The starting design is a helical minibinder of 91 residues that lies against a bacterial acylphosphatase, chiefly through its fifth helix. Nothing here was measured at the bench: all structures and all effects on binding are computed predictions.

Target sequence: MTILFSGTVQGVGFRWTAESLARRFPVTGYVRNLEDGRVEVVAEGDEPVLVEFLSAIRHSGMKNYIRGVETCWSEAQSCFKGFRISYEKK

Starting binder sequence: SLEEEFLEAIESEDPEAFKKAFKKAREESEKELSRILRRLKEEAKKGKLGEAGNYLYNKLKEEDFEEFSREEMLEILEDFYFYLKNLAANR

Backbone model:
């Protein structure tokens, strides 16, 4: 599952919030800032769990910063060991 | 010095002091930011910066921040600021 959050989502603690919430769910993946101003969350886990994780983010202290949410479902590749903030940009 | 401002803010768990240091860090070069992060990691490893310091050390030991750009290093400090802010709010 790849989620793209748009809005005033950078510089407001979004990445920390996502990582903190992820500890409550059996999900793996990462959150990162994109150069276009969006925040990307890539998460792997059971579909019901991922839906709950997305809902937790949207109803968090970040909800008023989020103006748009785009989701893309994909097959899990099992390439993550946990959920972390990623600082890699290209 | 700016790294001492960061160290004092972390030791006292003072998010406002950390924010002030972070604003100054936004004006620093890549070399200076790398130097600051290295110092923070070294002091945090010694265990003298408390719970907040242990959290920071665990984050920094996982990252090869010496390879990061200036912006990426600033993002590390920003995320830690929000950690501190939450920690202080939950006292």
């Amino acid at each position: 599952m790849t989620i793209l959050f748009s809005g005033t989502v950078q510089g407001v603690g979004f990445r920390w919030t996502a990582e903190s919430l992820a500890r409550r769910f059996p999900v793996t993946g990462y959150v990162r800032n994109l150069e276009d101003g969006r925040v990307e969350v890539v998460a792997e886990g059971d579909e019901p769990v991922l839906v709950e994780f997305l809902s937790a983010i949207r109803h968090s202290g970040m909800k008023n910063y989020i103006r748009g949410v785009e989701t893309c479902w994909s097959e899990a590749q099992s390439c993550f060991k946990g959920f972390r903030i990623s600082y890699e940009k290209k | 010095s700016l790294e001492e401002e960061f160290l004092e803010a972390i030791e006292s768990e003072d998010p406002e002091a950390f924010k002030k240091a972070f604003k100054k860090a936004r004006e620093e070069s890549e070399k200076e930011l790398s130097r600051i992060l290295r110092r923070l990691k070294e002091e945090a490893k010694k265990g003298k910066l408390g719970e907040a310091g242990n959290y920071l050390y665990n984050k920094l030991k996982e990252e090869d921040f010496e390879e990061f750009s200036r912006e990426e290093m600033l993002e590390i400090l920003e995320d830690f600021y929000f950690y501190l802010k939450n920690l202080a709010a939950n006292r």

Along helix 5, binder E75, E78 and D79 form salt bridges with target R15, and E75 also pairs with target K89. Target Y87 rests against binder F68, E72, E75, I76 and D79, and is hydrogen-bonded to the last of these. Binder F82 covers the target's G11–V12–G13 loop and joins Y83 and N86 around target W16. Outside this helix, binder K59 and E63 pair with target E19 and R84, respectively. Each variant is compared with its parent sequence, the best design up to that point.

## Variant 1: K59G+F68L+E78S

Owing to K59G+F68L+E78S, the complex is predicted to weaken greatly. The binder can no longer be placed reliably. K59G and E78S remove the charges that paired with target E19 and R15, glycine tends to loosen a helix, and F68L takes a ring away from target Y87. Their shares in the loss cannot be separated, and none is kept.

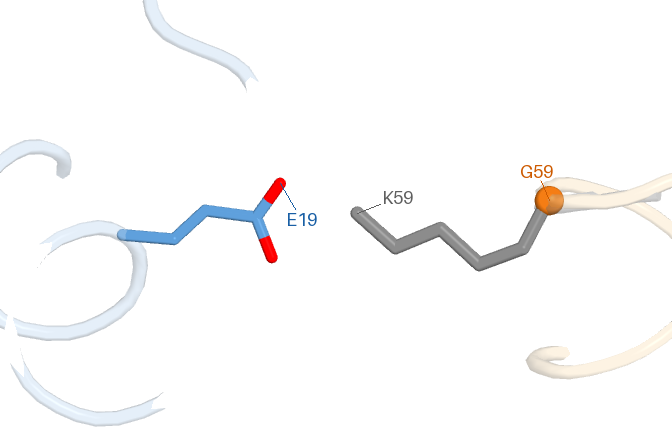
K59G near target E19, with the variant laid onto the parent's pose; in close-ups the old side chain is gray, the new one orange and target residues blue. The close-ups each come from a single predicted structure, whose polar contacts are dashed; the discussion ignores those that don't recur across predictions.

## Variant 2: E75P+F82Y

Variant E75P+F82Y is modelled as a compromised binder and is discarded. P75 still touches target Y87 but lacks the salt bridges to target R15 and K89, and proline may distort helix 5. Y82 adds a hydrogen bond to the backbone of target G11, apparently without making up the difference.

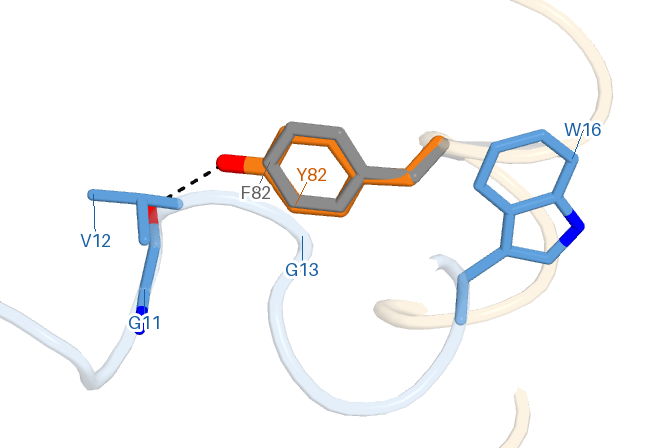
F82Y beside target G11, V12, G13 and W16.

## Variant 3: F68L

After F68L alone, the binder is expected to gain affinity over the parent sequence. The phenylalanine in this binder loop lay against target Y87, whereas leucine only grazes it. Reduced contact does not itself explain a gain, although a smaller hydrophobic side chain may let its neighbours settle more comfortably. F68L is carried forward.

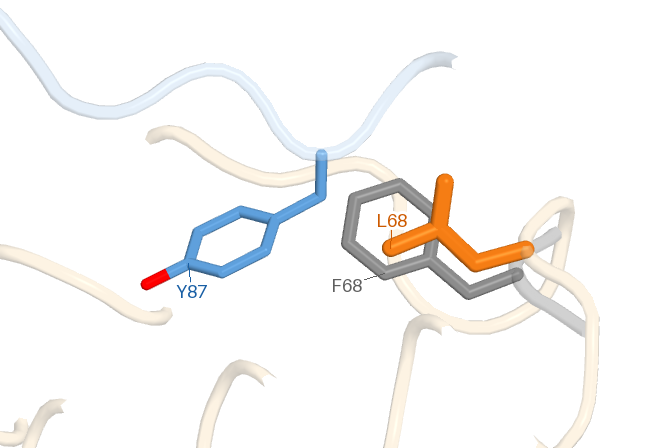
F68L beside target Y87.

## Variant 4: E72S+D79F+F82V

With E72S+D79F+F82V, the computed complex weakens sharply, and the parent stands. No dependable binding mode emerges. In the parent, D79 pairs with target R15 and hydrogen-bonds to target Y87, neither of which a phenylalanine side chain can do. Valine offers the target's glycine-containing loop less surface than F82 did, and serine may fall short of the target K89 backbone that E72 reached.

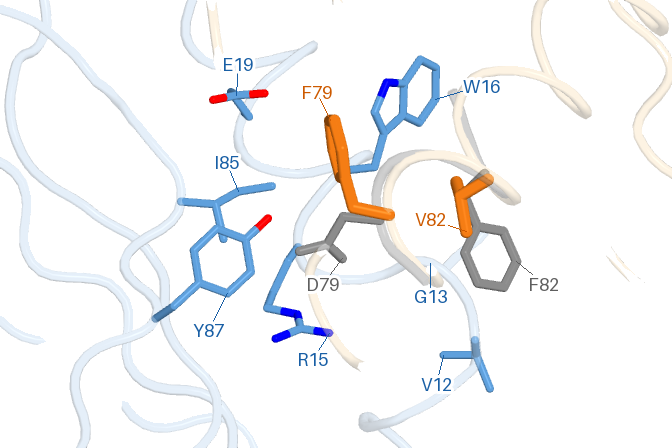
D79F+F82V laid onto the parent's pose, among target V12, G13, R15, W16, I85 and Y87.

## Variant 5: N86F

Variant N86F is predicted to be a poorer binder and is not adopted. Both side chains lie against target W16, while elsewhere binder E63 loses contact with target Y87. An aromatic partner might seem well suited to tryptophan, and the local contacts do not explain the decline.

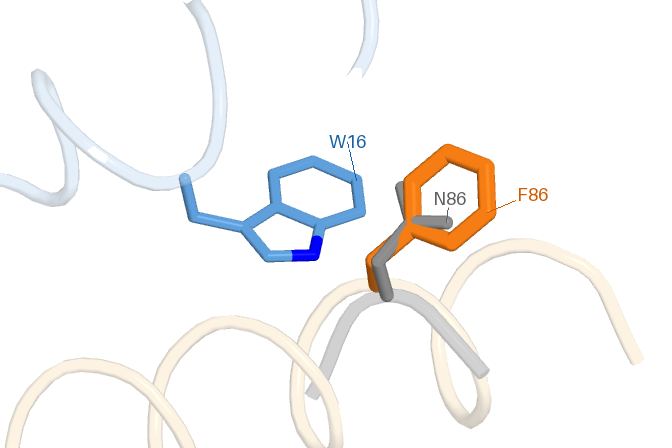
N86F beside target W16.

## Variant 6: E75T

After E75T, the binder shows a large loss in predicted affinity, so the parent is retained. The variant's position on the target becomes uncertain. Glutamate bridged to target R15 and K89 while resting against target Y87. Threonine is shorter, uncharged and less favourable in a helix, so this single replacement suggests that the site needs reach and negative charge.

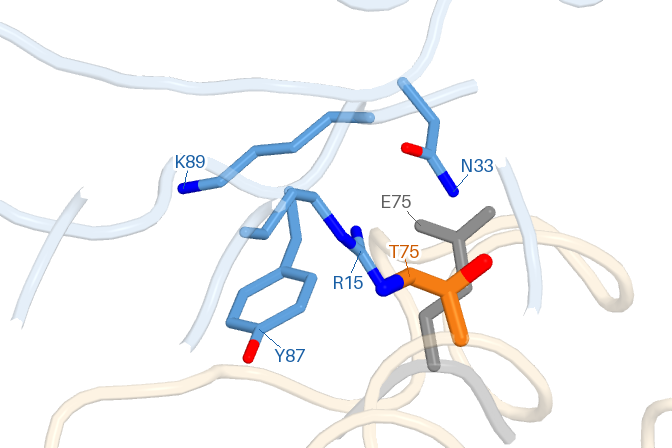
E75T among target R15, N33, Y87 and K89.

## Variant 7: E72V+I76L

Owing to E72V+I76L, the modelled complex weakens, and both replacements are dropped. Each new side chain still meets target Y87, but V72 cannot make the glutamate's hydrogen bond to the backbone of target K89, and binder E63 parts from Y87. Making the surroundings of this tyrosine more hydrophobic does not seem sufficient.

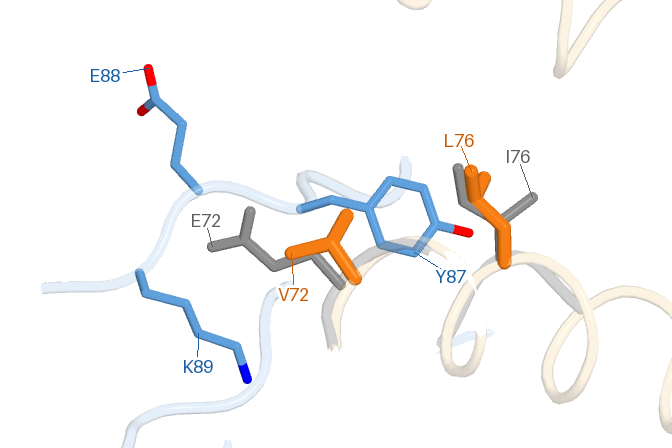
E72V+I76L beside target Y87, E88 and K89.

## Variant 8: E63W+E78W

Variant E63W+E78W is computed to be a severely compromised binder and is set aside. It has no well-defined placement on the target. In the parent, E63 touches target Y87 and E78 pairs with target R15. The tryptophans remove that charge pairing and add bulk that the interface may be unable to accommodate.

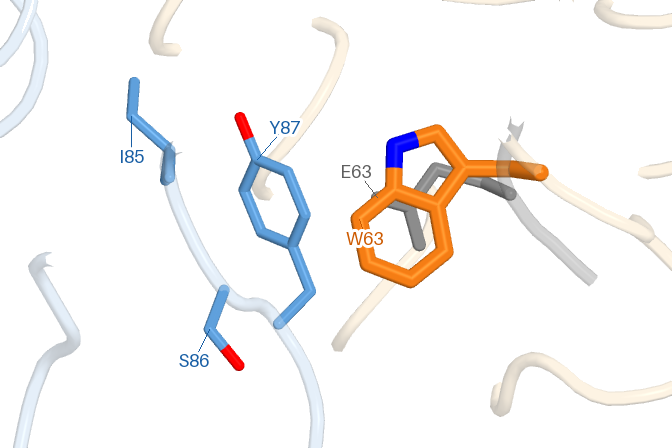
E63W beside target I85, S86 and Y87.

## Variant 9: E71K

After E71K, predicted affinity is roughly level with that of the parent sequence, which stays in place. Glutamate only brushed target K89, and lysine only brushes target E35, consistent with a peripheral position. Binder E63 loses its contact with target Y87, and binder E75 its salt bridge to target K89, at no evident net cost.

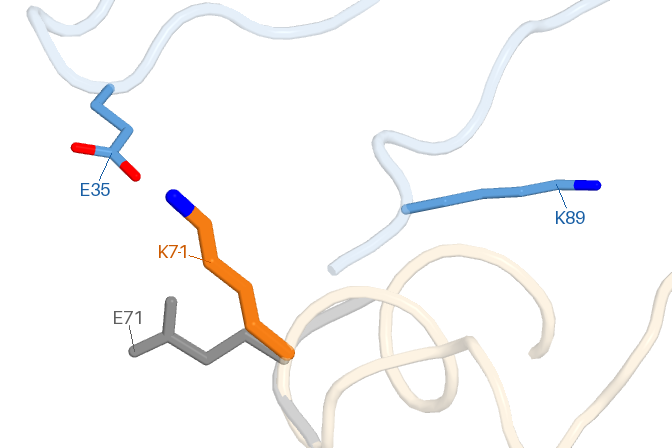
E71K with target E35 and K89.

## Variant 10: N58R+E72G+N86F

Owing to N58R+E72G+N86F, the complex is predicted to strengthen greatly. Position 58 has no lasting target contact before or after, and F86 meets target W16 as asparagine did. G72 gives up the hydrogen bond to the target K89 backbone and hardly reaches target Y87 and E88. New contacts appear at target K90, however: a salt bridge from binder E30 and hydrogen bonds from the backbones of binder E66 and E67.

Removing the side chain at 72 plausibly lets the target's C-terminal tail settle along the binder loop, even though E75 loses its bridge to target K89. No replacement is isolated here, and N86F alone was unfavourable. All three pass into the new parent sequence.

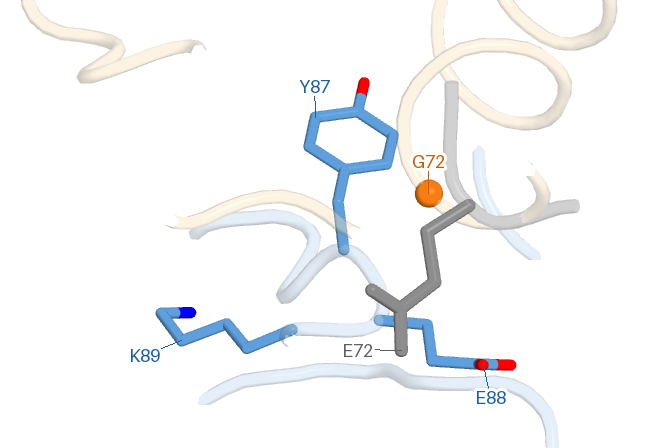
E72G beside target Y87, E88 and K89.

## Variant 11: K59V+L68R+S69K

Variant K59V+L68R+S69K is modelled as a far weaker binder and is discarded. No trustworthy arrangement of the complex is found. In the parent, K59 pairs with target E19, L68 lies against target Y87 and K89, and S69 hydrogen-bonds to the backbone and side chain of target E88. Valine removes the salt bridge, and long cationic side chains in the loop may crowd or repel the tail's lysines.

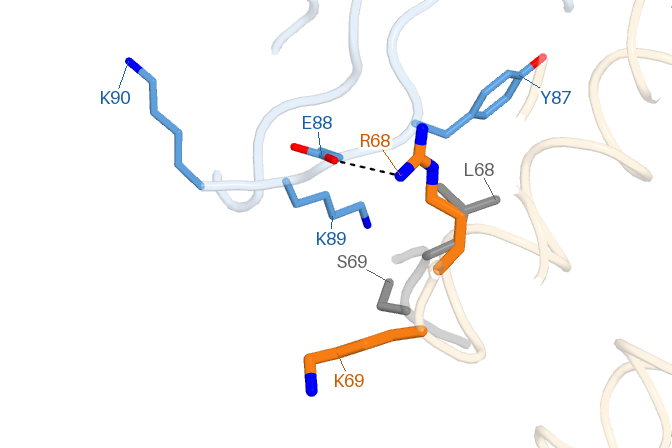
L68R+S69K laid onto the parent's pose, beside target Y87, E88, K89 and K90.

## Variant 12: F82S+Y83W

After F82S+Y83W, the binder is expected to lose much of its affinity, and the parent stands. S82 hydrogen-bonds to the backbone of target G13 but no longer covers target G11 to G13, while W83 keeps the contact with target W16. Binder D79 also separates from target I85. Glycines leave backbone exposed for a flat ring to lie on, so the missing phenylalanine is a likely cause, though the larger W83 may contribute.

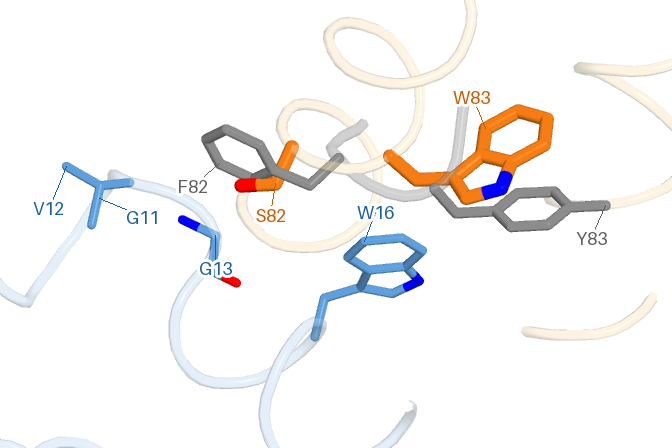
F82S+Y83W beside target G11, V12, G13 and W16.

## Variant 13: Y83K

With Y83K, the computed complex holds about as well as before, and tyrosine is retained. Lysine also lies against target W16, although binder L68 loses contact with target Y87. The lysine's methylene chain can probably stand in for the ring, suggesting that position 83 need not be aromatic.

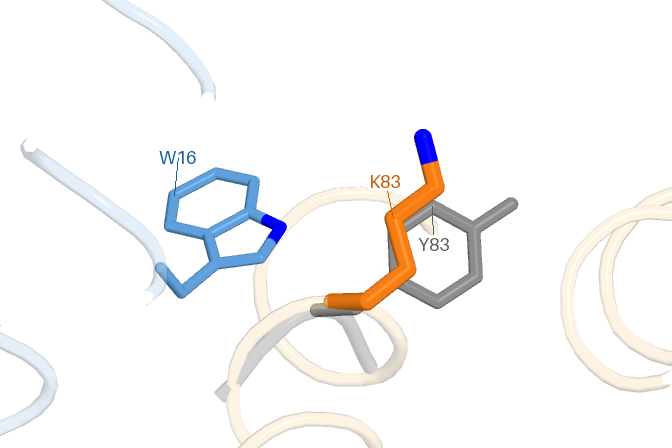
Y83K beside target W16.

## Variant 14: E30H+E62D+E75K

Variant E30H+E62D+E75K is predicted to be a badly compromised binder and is not kept. K75 still touches target R15 and Y87, but now sets a positive charge beside the arginine. H30 contacts target K90 without the former salt bridge, and D62 loses a marginal contact with target R84. Repulsion at 75 would agree with the result for E75T, but it is not isolated here.

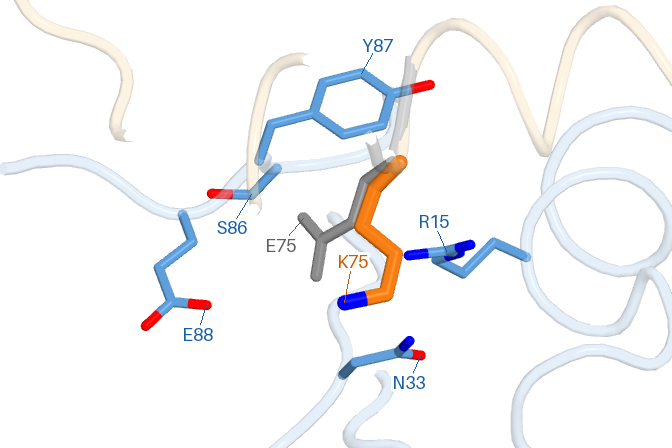
E75K among target R15, N33, S86, Y87 and E88.

## Variant 15: Y55L+G72A+F86V

After Y55L+G72A+F86V, modelled affinity falls far below that of the parent sequence, which is retained. Target W16 loses both its hydrogen bond with binder Y55 and its contact with binder F86. A72 presses against target Y87 and E88, while binder S69 loses a hydrogen bond to E88. Uncovering the tryptophan and nudging the tail with a methyl group are both plausible causes.

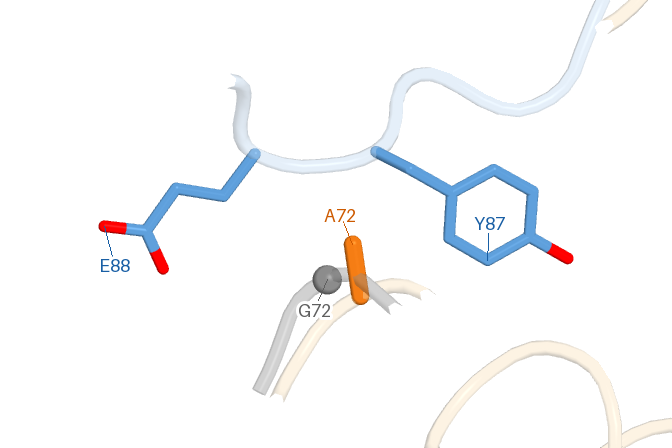
G72A beside target Y87 and E88.

## Variant 16: E30W+L68Q

Owing to E30W+L68Q, the complex is expected to weaken markedly, and neither replacement is kept. W30 touches target K90 but cannot pair with its charge, and Q68 keeps contact with target Y87 but not K89. Binder S69 and E75 also lose hydrogen bonding to target E88, suggesting a looser hold on the whole tail.

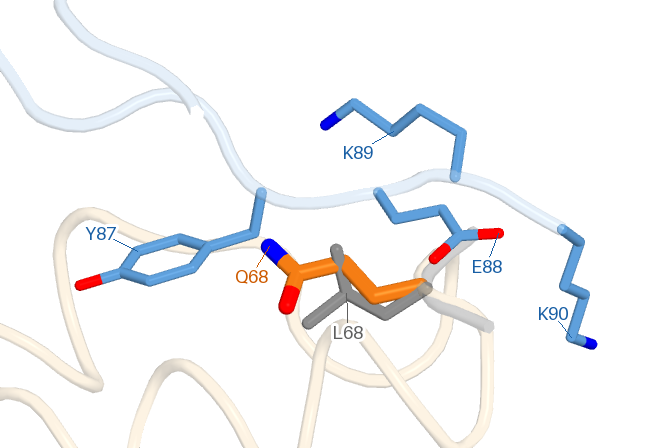
L68Q beside target Y87, E88, K89 and K90.

## Variant 17: G72E+Y83H

Variant G72E+Y83H is computed to be a weaker binder and is set aside. H83 stays against target W16 and adds a hydrogen bond to it. With glutamate back at 72, the earlier contacts of binder E72 and E75 with target K89 return, while those of binder E30, E66 and E67 with target K90 vanish. This reversal supports the inference that position 72 governs how the tail lies, although H83 may share in the outcome.

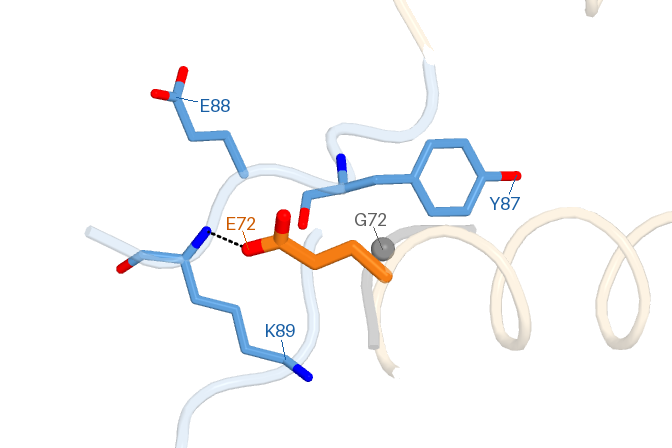
G72E beside target Y87, E88 and K89.

## Variant 18: E67M+D79V+F82H

After E67M+D79V+F82H, the binder shows a steep loss in predicted affinity, leaving the parent unchanged. How it would sit is unclear. V79 cannot reproduce the aspartate's polar bonds to target R15 and Y87, and H82 offers target G11 to G13 a smaller, more polar ring. E67 held target K90 through its backbone, which methionine could in principle also do.

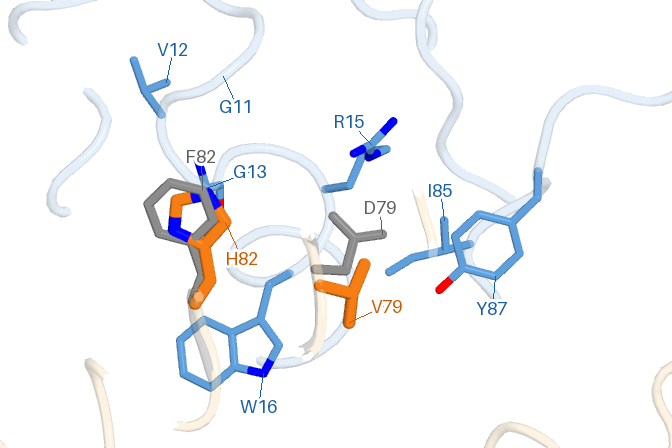
D79V+F82H laid onto the parent's pose, among target G11 to G13, R15, W16, I85 and Y87.

## Variant 19: A17K+E71K

Owing to A17K+E71K, the modelled complex strengthens, and both replacements are carried forward. Binder position 17, in helix 2, makes no persistent target contact in either form. At 71, glutamate lay against the like-charged target E88; lysine keeps that contact and forms a salt bridge. Binder D79 also regains close contact with target Y87. E71K was neutral earlier, perhaps because E88 was not yet within reach, but a contribution from A17K cannot be excluded.

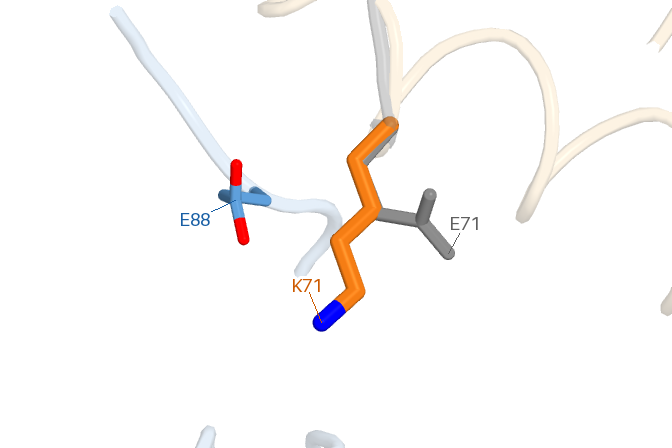
E71K beside target E88.

## The final design and the target's preferences

The best design is variant 19, which carries A17K+N58R+F68L+E71K+E72G+N86F. It is predicted to bind far better than the starting design, and its interface is modelled with confidence.

Final binder sequence: SLEEEFLEAIESEDPEKFKKAFKKAREESEKELSRILRRLKEEAKKGKLGEAGNYLYRKLKEEDFEELSRKGMLEILEDFYFYLKFLAANR

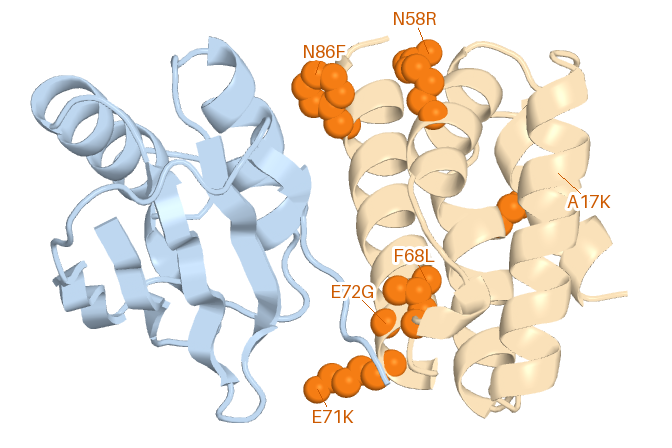
The whole final complex, with the target pale blue, the binder pale orange and side chains that differ from the start as orange spheres.

The predictions favour an acidic face on helix 5, with binder E75, E78 and D79 around target R15, and D79 also hydrogen-bonded to target Y87. Of these, only E75 was tested alone. They favour a broad nonpolar ring at binder position 82 over target G11 to G13, and cover for target W16 from binder positions 55, 83 and 86. Tyrosine and lysine serve about equally at 83, whereas F86 was part of a gain only in combination.

Along the target's tail, the favoured binder has leucine at 68, a small hydrogen-bonding serine at 69 and glycine at 72, apparently leaving room for backbone pairing with target E88 and K90. Complementary charges line the edge: binder E30 for target K90, binder K71 for target E88 and binder K59 for target E19. The predictions argue against removing or reversing the acidic charges near target R15, shrinking the ring at 82, placing long cationic side chains at 68 and 69, or restoring a side chain at 72, with the caution that most of this evidence comes from replacements made together.